Scientist: An arginine sits in a loop of our target, an adenylate cyclase protein from the TACK group, within a site that spans both strands and helices.

The target sequence is: MSEITDEIKDFLNLQKLGYVATVSSDGTPNISPKGTIIGWSQNQLAFADIRSPDTIQNLKSNPNVEINVIDPLLRKGFLFKGLAKIIQDGTLYDDILKHYRDNDIKSPIGVIVLVDVTKISEVTSPLYDMGITEDEIKSKWKKHFDSL

The starting minibinder, of 86 residues, is: SKKAIRNKALSEIEKGFDDQWNAVIKKAKKKGMSKQNVGKAKAFKAETKAAIKDYKNLPVGDPKAWSYAAMLNFYQFMVNDFEIML

Computed backbone of the complex, before any changes:
């Protein structure tokens, strides 16, 4: 139900980009792209805050978070629901920071967000329900990205 | 009010979705997409609008709000997928 399998960890490492959904104190939606989303344990994700003070402010007032990671070519992926913990120092912070540094993330990191995952859902493009094949959708998106 | 600020932001988001879905539906018809598949696009437009309406009706601080935020991001993925295929 909420296990982050090795397959999911590999998927996260391959995509290198996800979208973190939070809400402000007035309930306004906030979507922040993150390049540092990883599976930290069987039920925890981590991501680093580099330049998203609104995301951190929102999570301090409301720890509910949803994260969407989708293969940009196949248009398939996962939605993660969970509760965020802000980590700013200590052994756990140092361990996660070391992981990022060992994987060539060199940007200044302010805080690390650890997400206790409560639900994982698979998400897919509605085009598959219309009979569009993986090869067709991947080809269209690859052509689009190559043209940018 | 907080609710008014949120709902203004949601109305701007809704306008953006409406413009994009309407353009997608118009182009789908022009390119001869089947009636069934045009109907699917119209259904997703309706789902997008219903989700925004539901979000606008939530009390500020309601625990469902961040699920709706994630849904809006996914609806943006959906409309972009229809758009790229046309």
């Amino acid at each position: 139900m909420s296990e982050i399998t090795d397959e999911i960890k590999d998927f996260l490492n391959l995509q290198k980009l996800g979208y973190v959904a939070t809400v402000s104190s007035d309930g306004t939606p906030n979507i922040s792209p993150k390049g540092t989303i990883i599976g930290w344990s069987q039920n925890q994700l981590a991501f680093a805050d580099i330049r998203s003070p609104d995301t951190i402010q929102n999570l301090k007032s409301n720890p509910n978070v949803e994260i969407n990671v989708i293969d940009p070519l196949l248009r398939k992926g996962f939605l993660f629901k969970g509760l965020a913990k802000i980590i700013q120092d200590g052994t756990l912070y140092d361990d996660i920071l070391k992981h990022y540094r060992d994987n060539d993330i060199k940007s200044p990191i302010g805080v690390i967000v650890l997400v206790d995952v409560t639900k994982i859902s698979e998400v897919t493009s509605p085009l598959y329900d219309m009979g569009i094949t993986e090869d067709e959708i991947k080809s269209k998106w690859k052509k689009h990205f190559d043209s940018l | 009010s907080k609710k008014a600020i949120r709902n203004k932001a949601l109305s701007e988001i809704e306008k953006g979705f409406d413009d994009q879905w309407n353009a997608v539906i118009k182009k789908a018809k022009k390119k001869g997409m089947s009636k069934q598949n045009v109907g699917k696009a119209k259904a997703f437009k309706a789902e997008t609008k219903a989700a925004i309406k539901d979000y606008k009706n939530l009390p500020v601080g309601d625990p469902k709000a961040w699920s709706y935020a994630a849904m809006l991001n996914f609806y943006q993925f959906m409309v972009n997928d229809f758009e790229i295929m046309l």

How should I read the comparisons?

Colleague: Every structure and outcome here is computed, so the verdicts describe the quality of a predicted interface, with no experiment behind them. Each mutant is built on the running best and compared with it.

Scientist: What does M78I do, in the binder's third helix?

Colleague: It is predicted to be severely damaging. Binder Met78 rests against target Pro126, whereas the mutant has no reliable placement on the target. Isoleucine is shorter and branches near the backbone, so it may fit this helical position poorly.

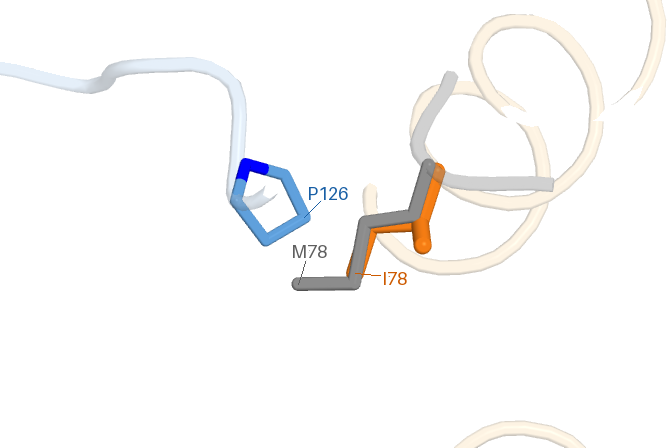
M78I beside target Pro126, with the old side chain gray, the new one orange and the target blue. Throughout, dashed lines are the polar contacts of just the one model drawn; only those that persist from model to model count as bonds in the text.

Scientist: And A69W, earlier in that helix?

Colleague: The modelled interface deteriorates sharply. Binder Ala69 lies against target Pro29, and with tryptophan no convincing complex emerges. The helix probably sits too close to the target strand to admit a large ring.

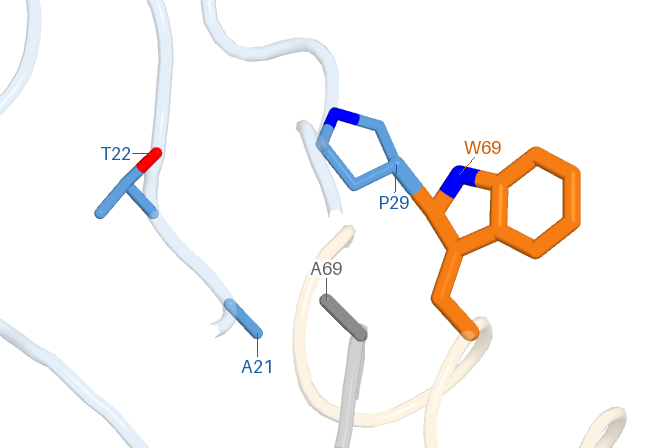
A69W with target Ala21, Thr22 and Pro29.

Scientist: How about S67R, nearby?

Colleague: It is predicted to destabilize the complex greatly. Binder Ser67 hydrogen-bonds to target Glu66. Arginine could in principle pair with that acid, but the mutant's docking is uncertain, which suggests the spacing suits a short polar group.

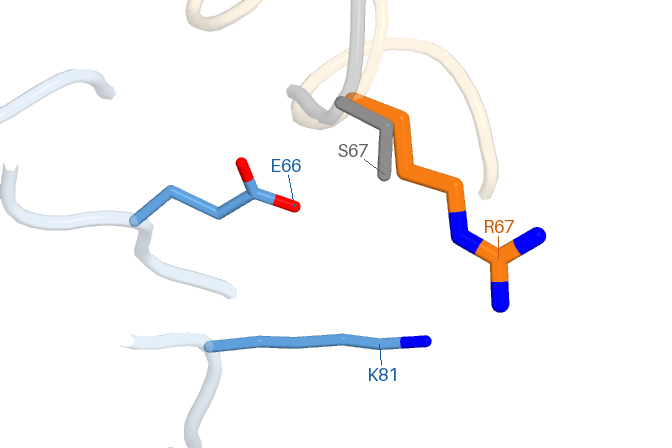
S67R with target Glu66 and Lys81.

Scientist: Back at binder position 78, what happens with M78W?

Colleague: The modelled interface improves greatly, and this becomes the running best. Where methionine reaches only target Pro126, tryptophan also meets Ile70, Thr124 and Ser125, so its broad ring seems to fill spare room. Elsewhere, binder Phe74 gains target Asn68, while binder Trp66 gains target Thr22 and moves its hydrogen bond to the backbone of Asn64.

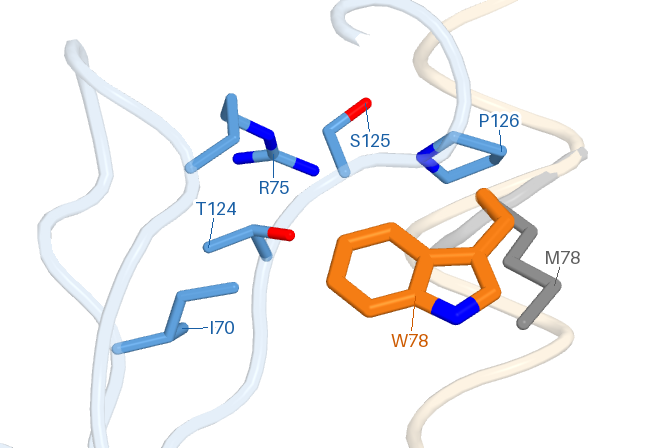
M78W with target Ile70, Arg75, Thr124, Ser125 and Pro126.

Scientist: What about D81W, a turn further along?

Colleague: That is predicted to weaken binding drastically. Binder Asp81 forms a salt bridge with target Arg75, hydrogen-bonds to Ser125 and Trp141, and touches Leu127. The mutant cannot be placed with confidence, plausibly because a bulky neutral ring cannot replace a carboxylate among these partners.

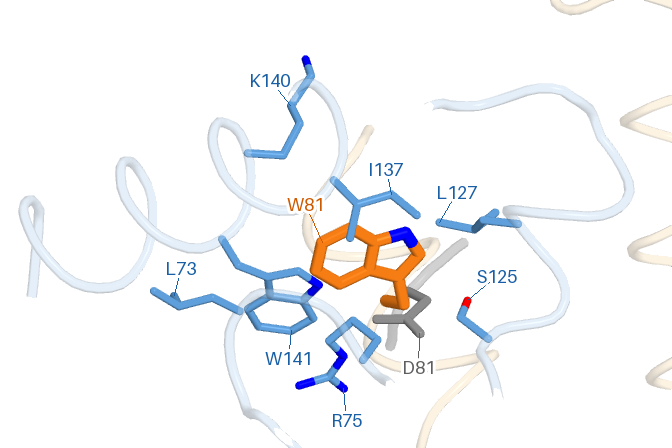
D81W laid onto the earlier design's pose, with target residues including Arg75, Ser125, Leu127 and Trp141.

Scientist: And A65F, near the start of the third helix?

Colleague: It is far inferior by the score. Binder Ala65 touches target Val23, and phenylalanine leaves the arrangement of the complex unresolved. Crowding by the rigid ring is a likely cause.

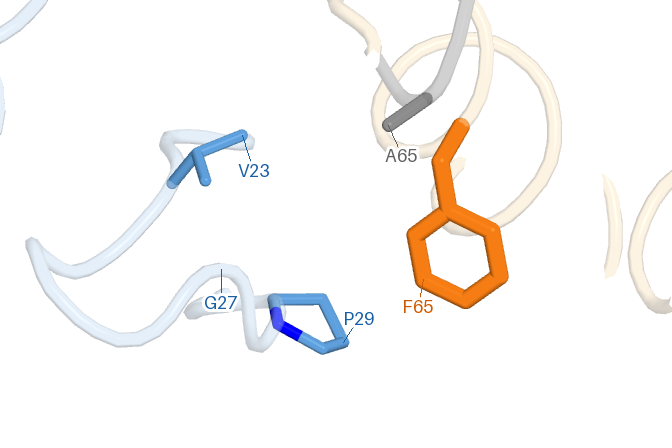
A65F with target Val23, Gly27 and Pro29.

Scientist: How does F77V fare, midway along that helix?

Colleague: The change is predicted to be highly damaging. Binder Phe77 contacts target Tyr19 and Ile70, and its backbone hydrogen-bonds to Arg75. Valine keeps only Ile70, apparently lacking the reach to cover this patch. Target Ile70 also trades its contact with binder Trp78 for one with Phe74.

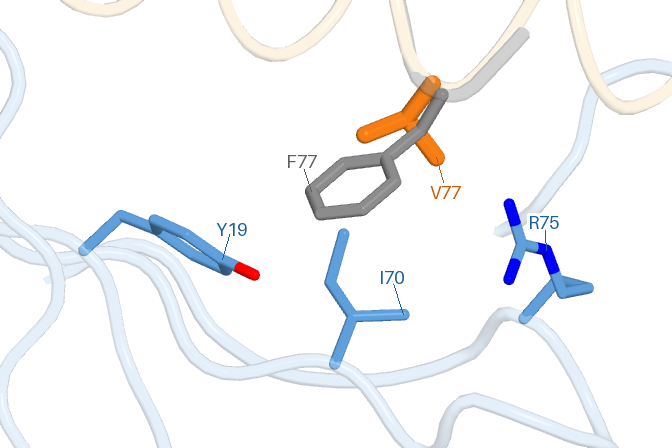
F77V with target Tyr19, Ile70 and Arg75.

Scientist: What does Y55L do in the second helix?

Colleague: It is predicted to destabilize the complex substantially. Binder Tyr55 leans on target Pro29 and hydrogen-bonds to the backbone of Gly27. Leucine keeps the proline contact but has no hydroxyl, so hydrophobic contact alone seems insufficient. Binder Trp66 also loses its bond to target Asn64, and binder Phe82 parts from target Leu127.

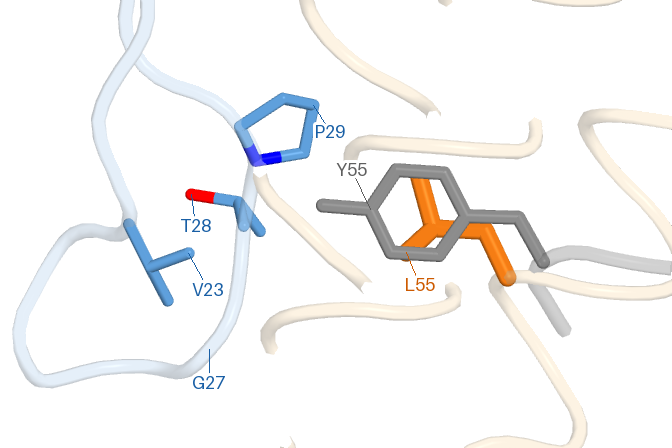
Y55L with target Val23, Gly27, Thr28 and Pro29.

Scientist: Returning to binder position 69, what about A69D?

Colleague: The modelled interface deteriorates badly. Alanine's fit against target Pro29 gives way to a complex with no dependable geometry. Burying a charge there is probably costly, and together with the tryptophan result this points to a small, nonpolar space.

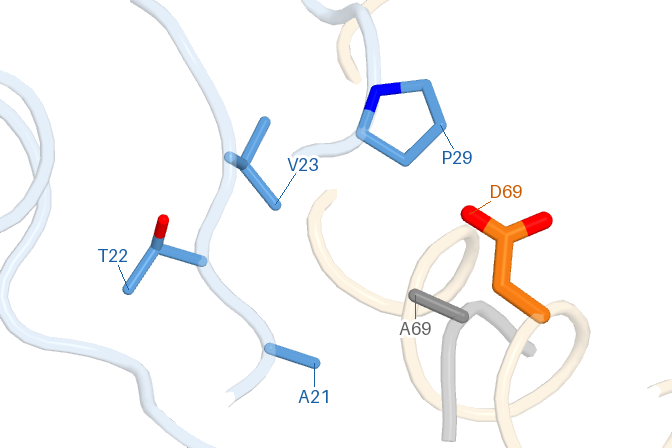
A69D with target Ala21, Thr22, Val23 and Pro29.

Scientist: And W78F, exchanging one aromatic for another?

Colleague: This mutant is inferior by the score, so binder Trp78 stays. Phenylalanine retains target Pro126 but gives up Ile70, Thr124 and Ser125. Binder Phe77 also loses its bond to target Arg75, and binder Phe82 its contact with target Leu127. The extent of the ring appears to matter, beyond its being aromatic.

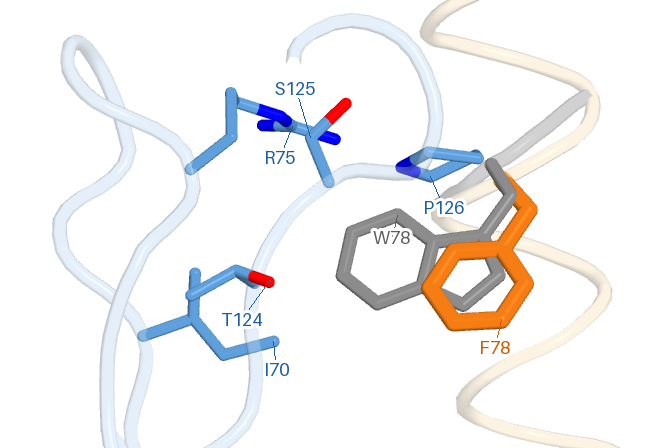
W78F with target Ile70, Arg75, Thr124, Ser125 and Pro126.

Scientist: What comes of A70W, also in the third helix?

Colleague: Binding is predicted to weaken greatly. Binder Ala70 sits against target Glu66, and the tryptophan mutant finds no trustworthy docking. As with its neighbor, a small side chain presumably lets the helix lie close to the strands.

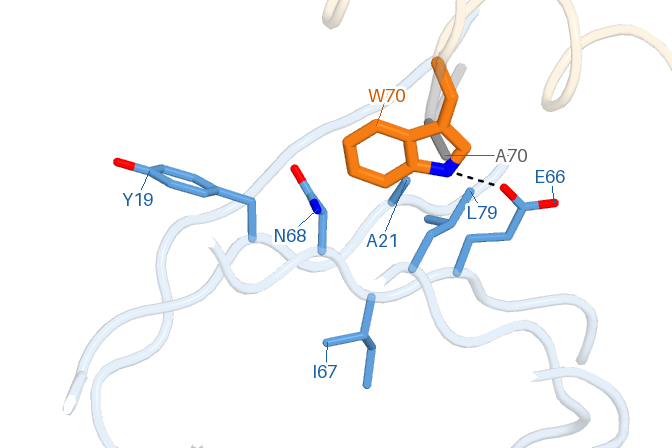
A70W with target residues including Tyr19, Ala21, Glu66 and Asn68.

Scientist: Over in the first helix, how does R6T do?

Colleague: It is predicted to be very damaging. Binder Arg6 lies against target Gly27, while threonine instead hydrogen-bonds to the backbone of Asp26. Meanwhile binder Trp66 loses its contacts with target Thr22 and Asn62 and its bond to Asn64. The new hydrogen bond apparently does not offset those losses.

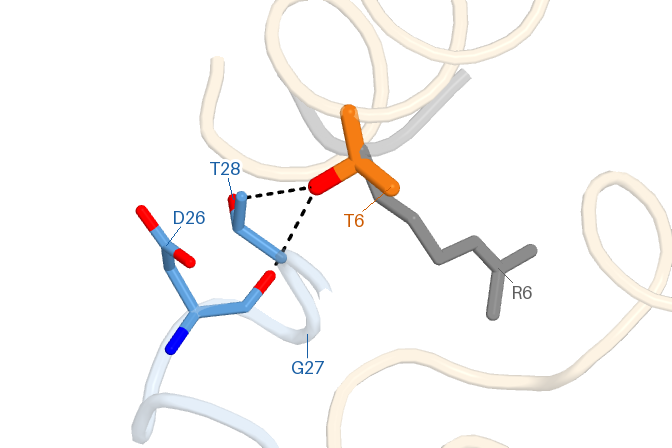
R6T with target Asp26, Gly27 and Thr28.

Scientist: And F82Y, toward the end of the third helix?

Colleague: The modelled interface deteriorates. Both rings touch target Pro126, Leu127 and Met130, so the contacts do not explain it. A hydroxyl may simply be unwelcome on this nonpolar patch.

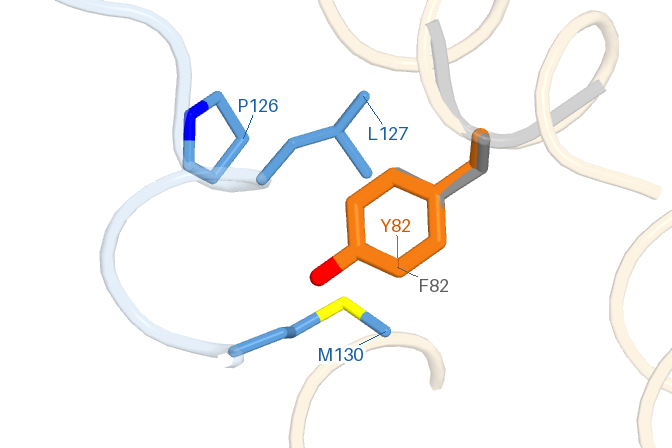
F82Y with target Pro126, Leu127 and Met130.

Scientist: What about F74Q, in the middle of that helix?

Colleague: It is predicted to be advantageous, and it joins M78W in the running best. Binder Phe74 contacts target Asn68, Leu79 and Val123. Glutamine gives up Leu79, keeps the others and adds a hydrogen bond to Asn68, while binder Trp78 gains target Val123. An amide seems a better partner for the target's asparagine than a nonpolar ring.

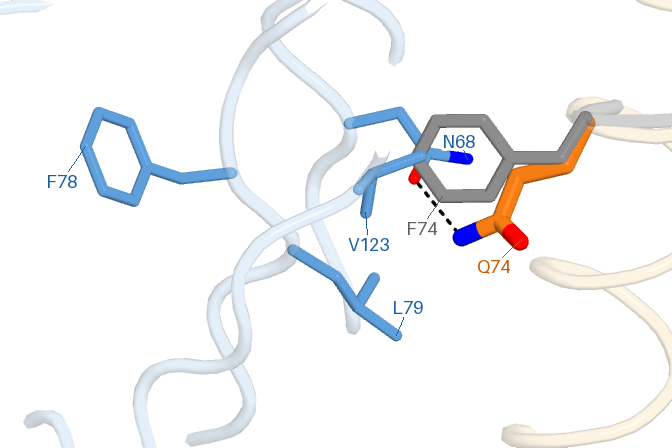
F74Q with target Asn68, Phe78, Leu79 and Val123.

Scientist: How does D81Y compare with that design?

Colleague: By the score it is far inferior. With tyrosine replacing the binder aspartate that links target Arg75, Ser125 and Trp141, the binding mode becomes uncertain. Both aromatics tried here add bulk and remove charge, so either effect could be responsible.

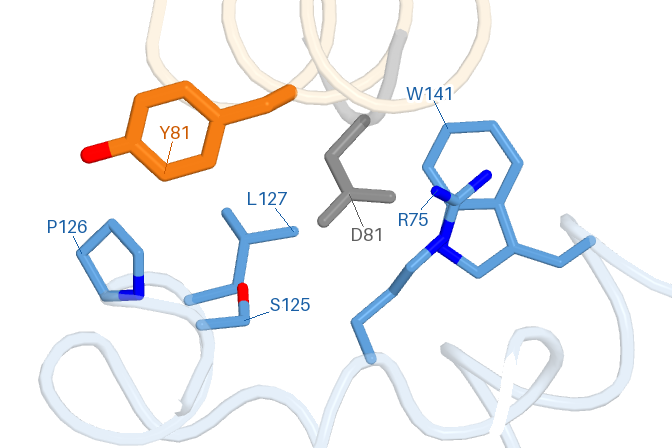
D81Y with target Arg75, Ser125, Pro126, Leu127 and Trp141.

Scientist: What happens with W66V, early in the third helix?

Colleague: It is predicted to stabilize the complex and is carried forward. Binder Trp66 touches target Thr22, Val23, Asn62 and Asn64, bonding to the backbone of Asn64. Valine loses that bond and Asn62 but adds target Ala21, Val65 and Glu66, and binder Ile5 now reaches target Asp26. The compact side chain may nestle more closely against the strands.

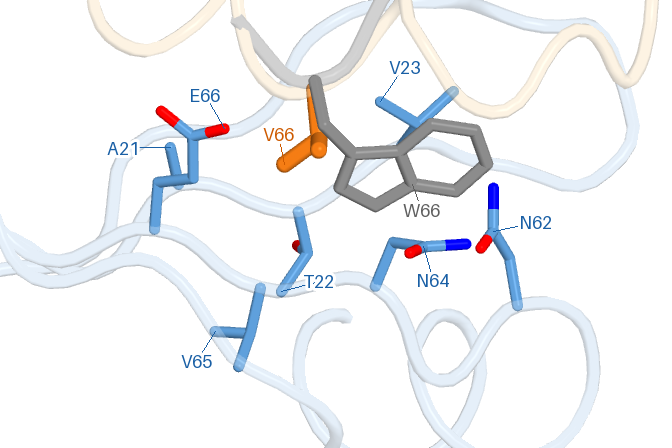
W66V with target Ala21, Thr22, Val23, Asn62, Asn64, Val65 and Glu66.

Scientist: And next door, A65E?

Colleague: It is predicted to be tolerated, with about the same standing, so the running best keeps alanine. The contact shifts from target Val23 to Gly27, while binder Phe77 gains packing against target Arg75 and loses it against Asn68. Unlike phenylalanine, flexible glutamate can perhaps bend away from the tight spot.

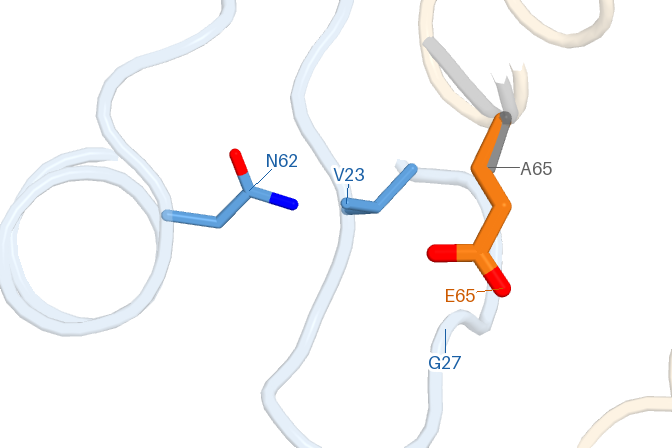
A65E with target Val23, Gly27 and Asn62.

Scientist: Which design comes out best overall?

Colleague: W66V+F74Q+M78W, which is far superior to the start by the score and has a confidently predicted interface.

Its sequence is: SKKAIRNKALSEIEKGFDDQWNAVIKKAKKKGMSKQNVGKAKAFKAETKAAIKDYKNLPVGDPKAVSYAAMLNQYQFWVNDFEIML

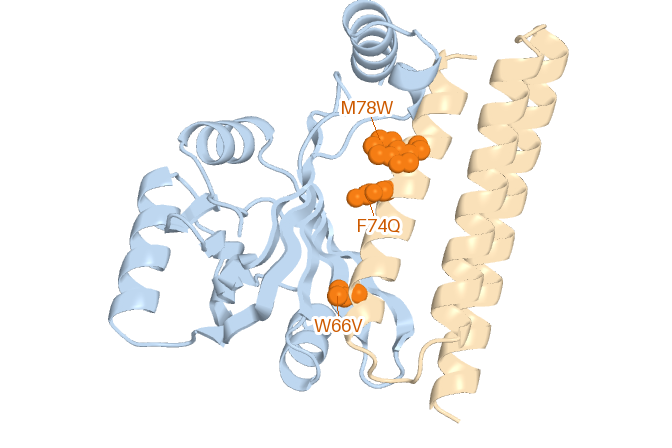
The whole final complex, with the target pale blue, the binder pale orange and the side chains of W66V+F74Q+M78W as orange spheres.

Scientist: So what does this target want from a binder?

Colleague: The predictions favor an interface carried by the binder's third helix, with compact side chains where it meets the target strands. That means valine at 66, serine at 67 to bond with target Glu66, and alanine at 69 and 70, while 65 accepts alanine or glutamate. Further along, they favor binder Gln74 for target Asn68, binder Phe77 over target Tyr19 and Ile70, and binder Trp78 along target Val123 to Pro126. Binder Asp81 supplies the charge opposite target Arg75, and binder Phe82 covers target Pro126 and Met130. From the other helices, binder Arg6 and Tyr55 hold the region around target Gly27.

On the binder, the predictions argue against large rings at 65, 69, 70 or 81, aspartate at 69, arginine at 67, an added hydroxyl at 82, and smaller side chains at 6, 55, 77 or 78.